A helical minibinder against a sigma-70 family factor

The target was an RNA polymerase sigma factor of the sigma-70 family from Owenweeksia hongkongensis, or possibly one domain of it: MANSYSSKNAQEARVIISGVQSGDRQQFEMLYDNYAPLLLGVISRVVEDERLAAEVLKDTFIKIRKDMIDGHCSADNLCTWMLSTARNLSLKVVGDRKLDQQLEETAGALELVLQRGYTVAQASEKLGMSEKEICQALHAELTTKWSQKG

The starting design was a minibinder of 91 residues: SFLKEILELLDELLDGDFDDQPIIVEKLIKLLNKIKESGIDVEEYIEEARELLKKIENGEANQKTKNKIVELMVRIFMKVFSAEYEKRLKN

Here is the predicted structure of the unmutated complex.
């Protein structure tokens, strides 16, 4: 049973990959229907925003389809590869969002302190950031502008 | 829920190294026994998990075994997902 079962799973994966490579849209639709709940579950453990998680799921299947067509996946590890793809995209999206939030906070601190004359304490109260965070944001922006100019 | 516990073990497996495989499979067997007690027929998955644990204990904690554990967890997820969907239709 175990040997026959393992070989059958690899055979089923090869059929799916071959079908997608030959343009069989029903084969990919079956893959989506079978795996979407699982992949969304994996994504949702990383991406808490339901709308963003749904977007990551869509991007995951786009990447899975492209990699199957390009021959960048193996029947022997199809499940592991799909799950890793979903998880890696989820981690990237969360990391990118945190960076964007940090950039927005930096811009707000710079405007208040440097353009409107707020003290660090006043900017801290206005933005809901600690005084340490305000100072770090100002330092990061000045360091960045220094590096670009140099 | 059982689905969340399966996903948690899957995360541990994907994040871990090969030395984590025996602990993860032991946790999976414990989870499968809970699922069995709830009335979902998972006896075949318990037997598969025990066979994988034997292979791991005999030195086969490798990528091939990791892939087999992932495939098993996926089948368990699908089984539990279907069973929970059927319960919701009756309620």
């Amino acid at each position: 049973m175990a040997n026959s079962y393992s070989s059958k799973n690899a055979q089923e994966a090869r059929v799916i990959i071959s079908g997608v490579q030959s343009g069989d849209r029903q084969q990919f639709e079956m893959l989506y229907d079978n795996y979407a709940p699982l992949l969304l579950g994996v994504i949702s453990r990383v991406v808490e925003d339901e709308r963003l998680a749904a977007e990551v799921l869509k991007d995951t299947f786009i990447k899975i389809r492209k990699d199957m067509i390009d021959g960048h996946c193996s029947a022997d590890n199809l499940c592991t590869w799909m799950l890793s793809t979903a998880r890696n995209l989820s981690l990237k999206v969360v990391g990118d969002r945190k960076l964007d939030q940090q950039l927005e906070e930096t811009a707000g601190a710079l405007e208040l302190v440097l353009q409107r004359g707020y003290t660090v304490a006043q900017a801290s109260e206005k933005l809901g950031m600690s005084e340490k965070e305000i100072c770090q944001a100002l330092h990061a922006e000045l360091t960045t502008k220094w590096s670009q100019k140099g | 829920s059982f689905l969340k516990e399966i996903l948690e073990l899957l995360d541990e497996l994907l994040d871990g190294d090969f030395d984590d495989q025996p602990i993860i499979v032991e946790k999976l067997i414990k989870l499968l026994n809970k699922i069995k007690e709830s009335g979902i027929d998972v006896e075949e998955y318990i037997e598969e998990a025990r066979e994988l644990l034997k292979k791991i204990e005999n030195g086969e904690a490798n990528q091939k075994t990791k892939n087999k554990i992932v495939e098993l967890m996926v089948r368990i997820f699908m089984k539990v997902f279907s069973a929970e969907y059927e319960k919701r239709l009756k309620n």

The site was mostly helical. The target offered a largely nonpolar surface that included Tyr35, Pro37, Leu38, Gly41, Val42, Cys79 and Leu83, along with two positive charges, Arg45 and Arg87, and polar groups on Tyr5, Ser6, Asn9 and Thr80. The binder met it with Leu7, Asp11 and Asp15 of its first helix and a face of its fourth helix running from Asn67 to Phe81.

All structures and binding outcomes described here were computed, and none was measured. Each mutant was made from, and compared with, the best design up to that point, called the parent sequence. Replacements always refer to the binder.

Glu8→Asp in the binder was expected to leave affinity for the target about intact. The glutamate, in the first helix, had only grazed target Arg45, whereas the shorter aspartate formed a salt bridge with it. However, binder Lys4 now lay near the same arginine, and repulsion between these like charges may have offset the new attraction. The starting design remained the parent sequence.

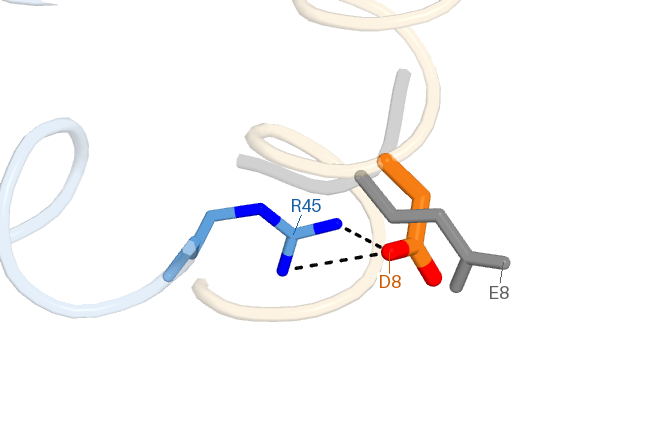
Glu8→Asp is shown beside target Arg45, with the old side chain in gray, the new one in orange and the target residue in blue. The close-ups each come from a single predicted structure, whose polar contacts are dashed; the text follows the consensus of the predictions, so the two can differ.

The predicted grip of the Phe77→Ile mutant on the target loosened greatly, and the replacement was dropped. The phenylalanine ring, on the fourth helix, had rested against target Pro37 and Leu38; with isoleucine, the binder could not be placed reliably. Both side chains are hydrophobic, so the reach and flat face of the ring probably mattered.

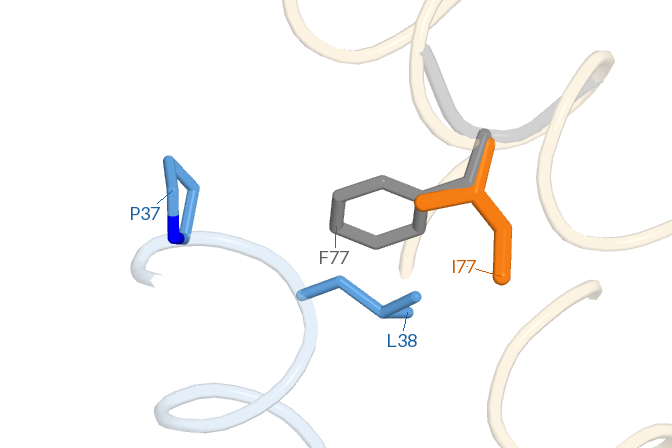
Phe77→Ile is shown with target Pro37 and Leu38, the mutant overlaid on the pose of the parent sequence.

Leu7→Ala was expected to weaken binding severely and was not kept. The leucine had lain against target Gly41 and Arg45, and no dependable complex emerged without it. A glycine leaves a shallow hollow on a helix surface, and alanine was probably too short to fill it.

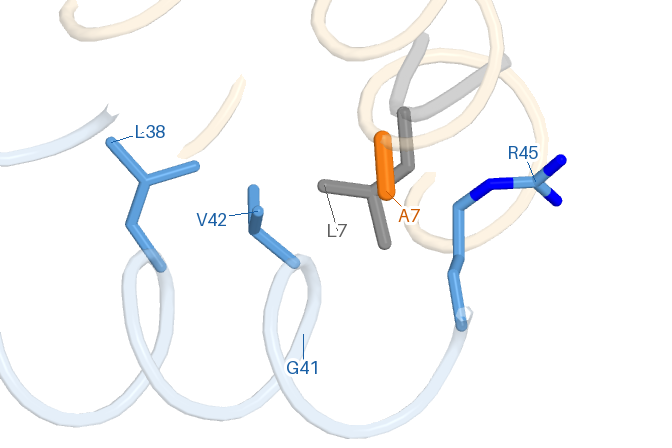
Leu7→Ala is shown with target Leu38, Gly41, Val42 and Arg45.

The binding prediction for Phe18→Asp was a large loss, leaving the parent sequence unchanged. Phe18, in the binder's second helix, had made no consistent contact with the target, yet the mutant had no well-defined binding mode. Interface contacts did not explain this. Exchanging an aromatic ring for a charge may have disturbed the binder's own fold.

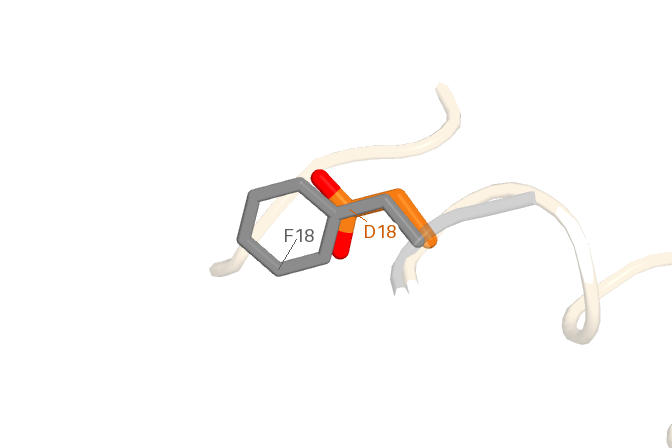
Phe18→Asp is shown with no target residue near enough to be drawn.

Glu8→Lys was expected to lower affinity for the target sharply and was discarded. The glutamate had sat just within reach of target Arg45, and with lysine the binder's placement became uncertain. Since aspartate had been tolerated here, the likely cause was the reversal of charge beside the arginine.

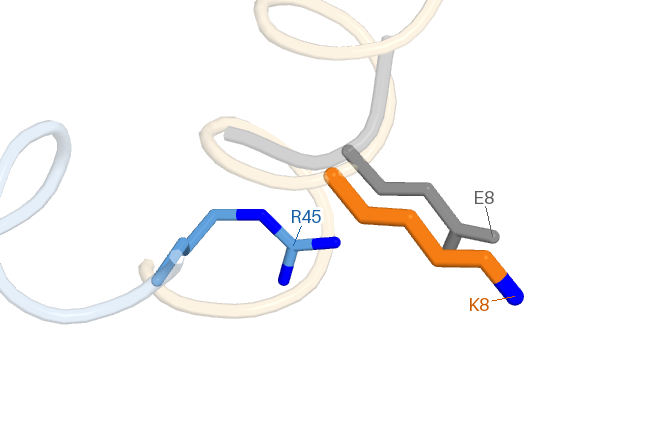
Glu8→Lys is shown beside target Arg45.

The modelled grip of the Val70→Leu mutant loosened, so valine stayed. On the fourth helix, it had fitted against target Cys79, while the leucine mutant gave no trustworthy arrangement of the two proteins. The longer side chain may have crowded a spot where they already approached closely.

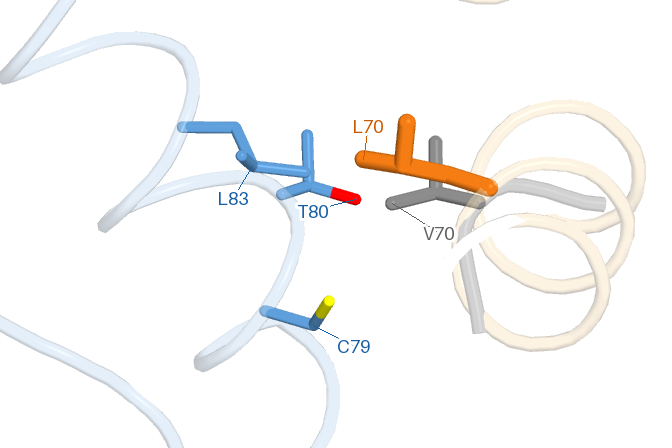
Val70→Leu is shown with target Cys79, Thr80 and Leu83.

Lys68→Glu was expected to improve binding, and it entered the parent sequence. Both side chains at this fourth-helix position only brushed target Ser6, so direct contacts did not account for the gain. A more negative binder may have suited a site bearing arginines, as electrostatic attraction can act without contact.

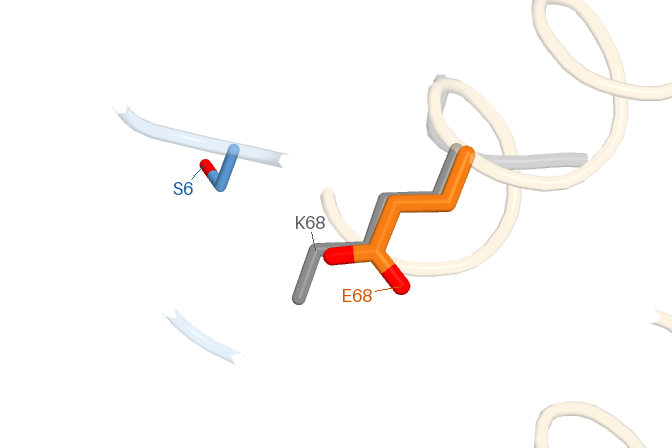
Lys68→Glu is shown beside target Ser6.

The binding prediction for Phe77→Tyr was essentially no change, and the replacement was not adopted. Phenylalanine had touched target Pro37 and Leu38, whereas tyrosine leaned on Leu38 alone. Set beside the isoleucine result, this suggested that the position needed an aromatic ring and could accommodate an added hydroxyl.

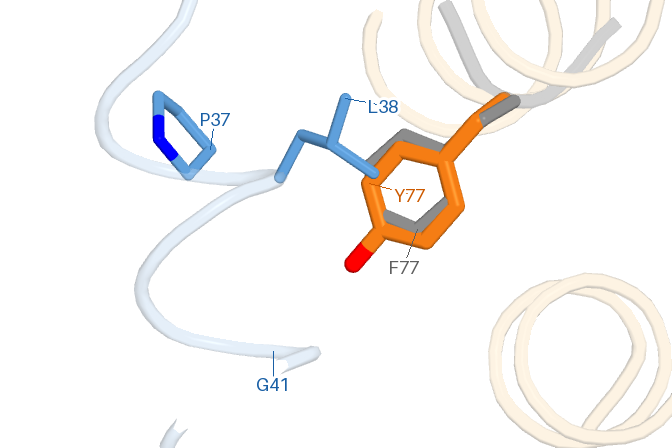
Phe77→Tyr is shown with target Pro37, Leu38 and Gly41.

Val74→Ala was expected to raise affinity for the target, and it joined Lys68→Glu in the parent sequence. The valine, midway along the fourth helix's binding face, had pressed against target Leu38. Alanine only skimmed target Leu38 and Cys79, and binder Glu71 also lost its packing against Cys79. These lighter contacts offered no direct explanation. The smaller residue may have eased crowding, or steadied the helix, since alanine favors that conformation more than the beta-branched valine does.

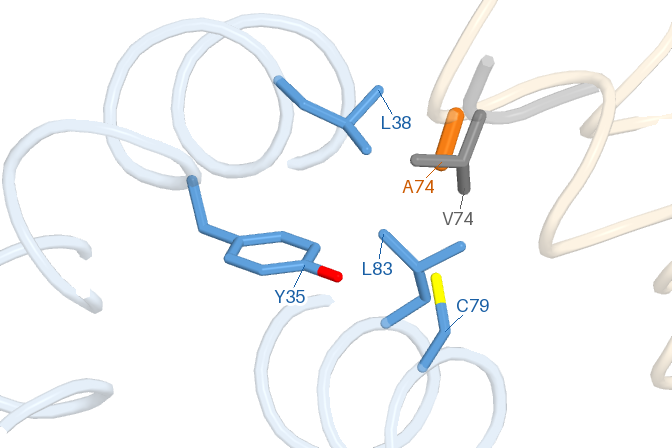
Val74→Ala is shown with target Tyr35, Leu38, Cys79 and Leu83.

The computed grip of the Leu7→Phe mutant loosened, and leucine was retained. In this parent sequence the leucine lay against target Gly41, Val42 and Arg45. Phenylalanine kept those neighbors and reached target Leu38 as well. Wider contact thus brought no benefit, perhaps because a rigid ring fitted the shallow surface over the glycine less well.

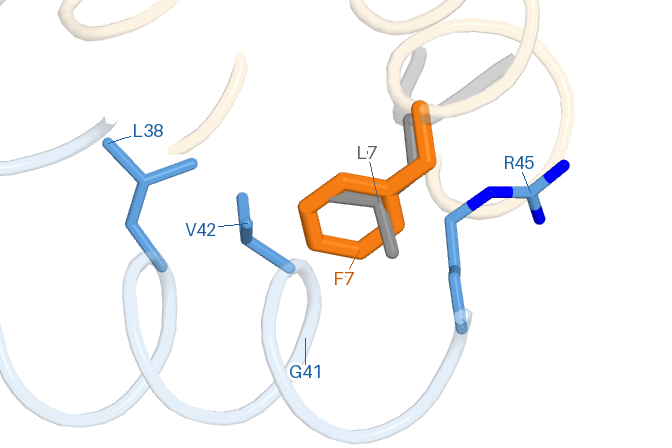
Leu7→Phe is shown with target Leu38, Gly41, Val42 and Arg45.

Met78→Val was expected to weaken binding greatly and was set aside. The long, flexible methionine had extended to target Asn34 and Tyr35, which valine scarcely reached. Further along the fourth helix, binder Asn67 lost its hydrogen bond to target Thr80, and binder Val70 its packing against target Cys79. These distant losses suggested that the short, branched side chain had altered the seating of the whole helix.

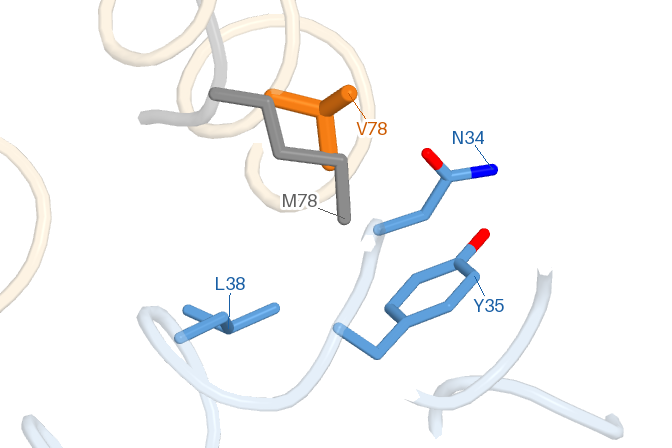
Met78→Val is shown with target Asn34, Tyr35 and Leu38.

The binding prediction for Lys64→Ser was no appreciable change, and the parent sequence stood. The lysine, early in the fourth helix, had made glancing contact with target Ser6, and serine had no lasting partner on the target. So marginal a contact apparently contributed little.

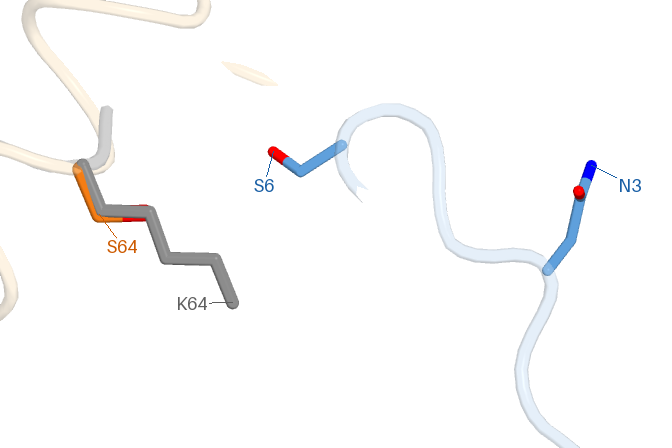
Lys64→Ser is shown with target Asn3 and Ser6.

Leu7→Asp/Asp11→Gln was expected to lower affinity steeply, and neither replacement was kept. Binder Leu7 had covered target Gly41, Val42 and Arg45, while binder Asp11 had lain along Arg45 and formed a salt bridge with it. No reliable complex was obtained for the mutant. Putting a charge on a nonpolar patch and removing an ion pair could each have been costly, but their effects could not be separated.

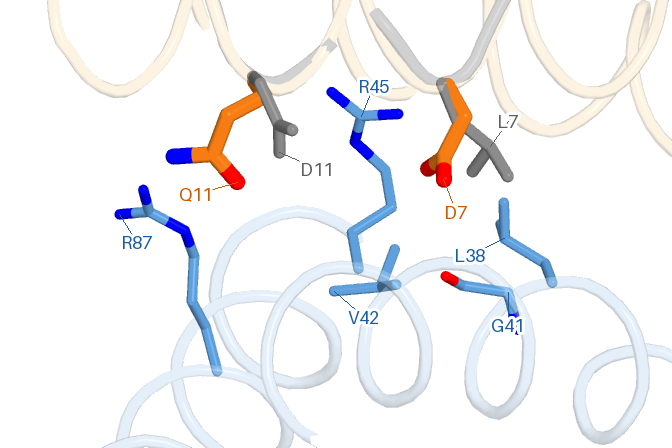
Leu7→Asp/Asp11→Gln is shown with target Leu38, Gly41, Val42, Arg45 and Arg87, the mutant overlaid on the pose of the parent sequence.

The predicted grip of the Leu7→Tyr/Asp15→Asn mutant loosened greatly, and the pair was rejected. In the parent sequence, the leucine had met target Gly41, Val42 and Arg45, and the aspartate had formed a salt bridge with target Arg87. The mutant's position on the target was unresolved. The bulk of tyrosine, the missing charge on asparagine, or both might have been responsible.

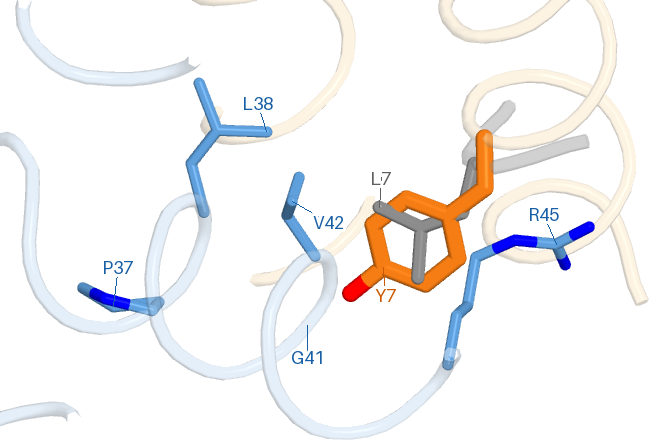
Leu7→Tyr from the double mutant is shown with target Pro37, Leu38, Gly41, Val42 and Arg45.

Glu8→Asp/Phe77→Tyr was expected to improve binding, and both replacements passed into the parent sequence. Aspartate turned a faint contact with target Arg45 into a salt bridge, while binder Asp11 stopped packing against that arginine but kept its own salt bridge. Tyrosine held the ring's contact with target Leu38 and gave up that with Pro37. Each replacement had been about neutral alone, though in earlier parent sequences, so neither could be given the credit. The gain may have depended on their combination or on the replacements acquired in between.

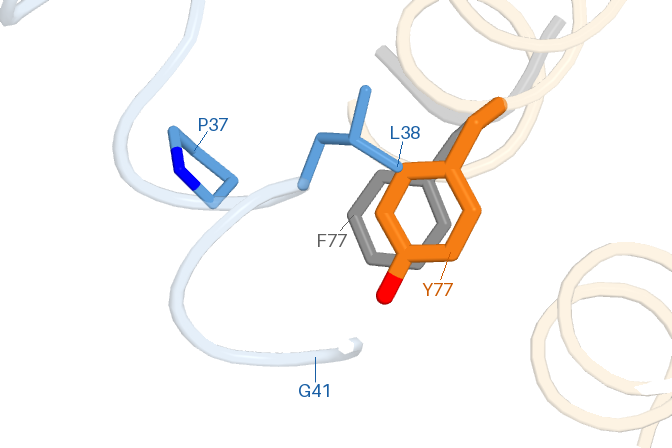
Phe77→Tyr from the double mutant is shown with target Pro37, Leu38 and Gly41.

The binding prediction for Leu7→Tyr was a large loss, and leucine stayed. Here the leucine had rested on target Gly41 and Arg45. Tyrosine added packing against target Val42 and a hydrogen bond to the backbone of target Leu38, and binder Asp11 gained a salt bridge with target Arg87. However, binder Glu71 lost its hydrogen bond to target Asn9. The contacts alone hardly explained so large a loss; as with phenylalanine, the ring may have been too bulky to let the binder seat well. In this parent sequence, tyrosine was damaging even with binder Asp15 intact.

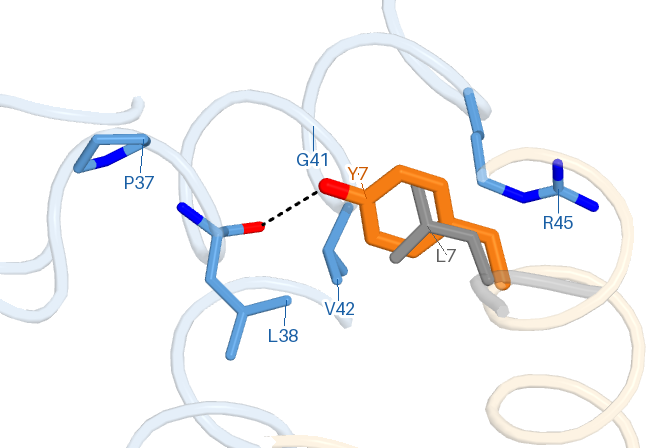
Leu7→Tyr is shown with target Pro37, Leu38, Gly41, Val42 and Arg45.

The best design overall carried Glu8→Asp/Lys68→Glu/Val74→Ala/Phe77→Tyr. It had a confidently modelled interface and was predicted to bind far better than the starting design. Its sequence was: SFLKEILDLLDELLDGDFDDQPIIVEKLIKLLNKIKESGIDVEEYIEEARELLKKIENGEANQKTKNEIVELMARIYMKVFSAEYEKRLKN

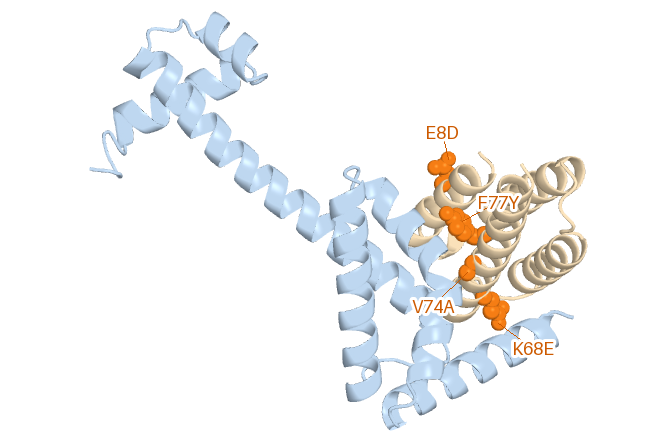
The whole final complex is shown with the target in pale blue, the binder in pale orange and the side chains that differ from the start as orange spheres.

On the binder's first helix, the predictions favored a medium-sized aliphatic side chain accompanied by acids. Leu7 lay over target Gly41, Asp8 and Asp11 paired with target Arg45, and Asp15 paired with target Arg87, although Asp11 and Asp15 were never replaced alone. On the fourth helix, they favored glutamate at 68, a compact valine at 70 against target Cys79 and Thr80, a small alanine at 74, an aromatic ring at 77 against target Leu38, and a long, flexible methionine at 78. In the final model, binder Met78 and Phe81 lay against target Pro37, binder Asn67 made hydrogen bonds to target Thr80 and the backbone of target Asp76, and binder Glu71 made one to target Asn9. Binder Glu48, Glu71, Leu72 and Arg75 gathered around target Tyr5, an arrangement that no replacement tested directly.

The predictions disfavored alanine or an aromatic ring at binder position 7, a positive charge at 8, the longer leucine at 70, and beta-branched residues at 77 or 78. They also disfavored an acid in place of binder Phe18, even though it lay outside the interface.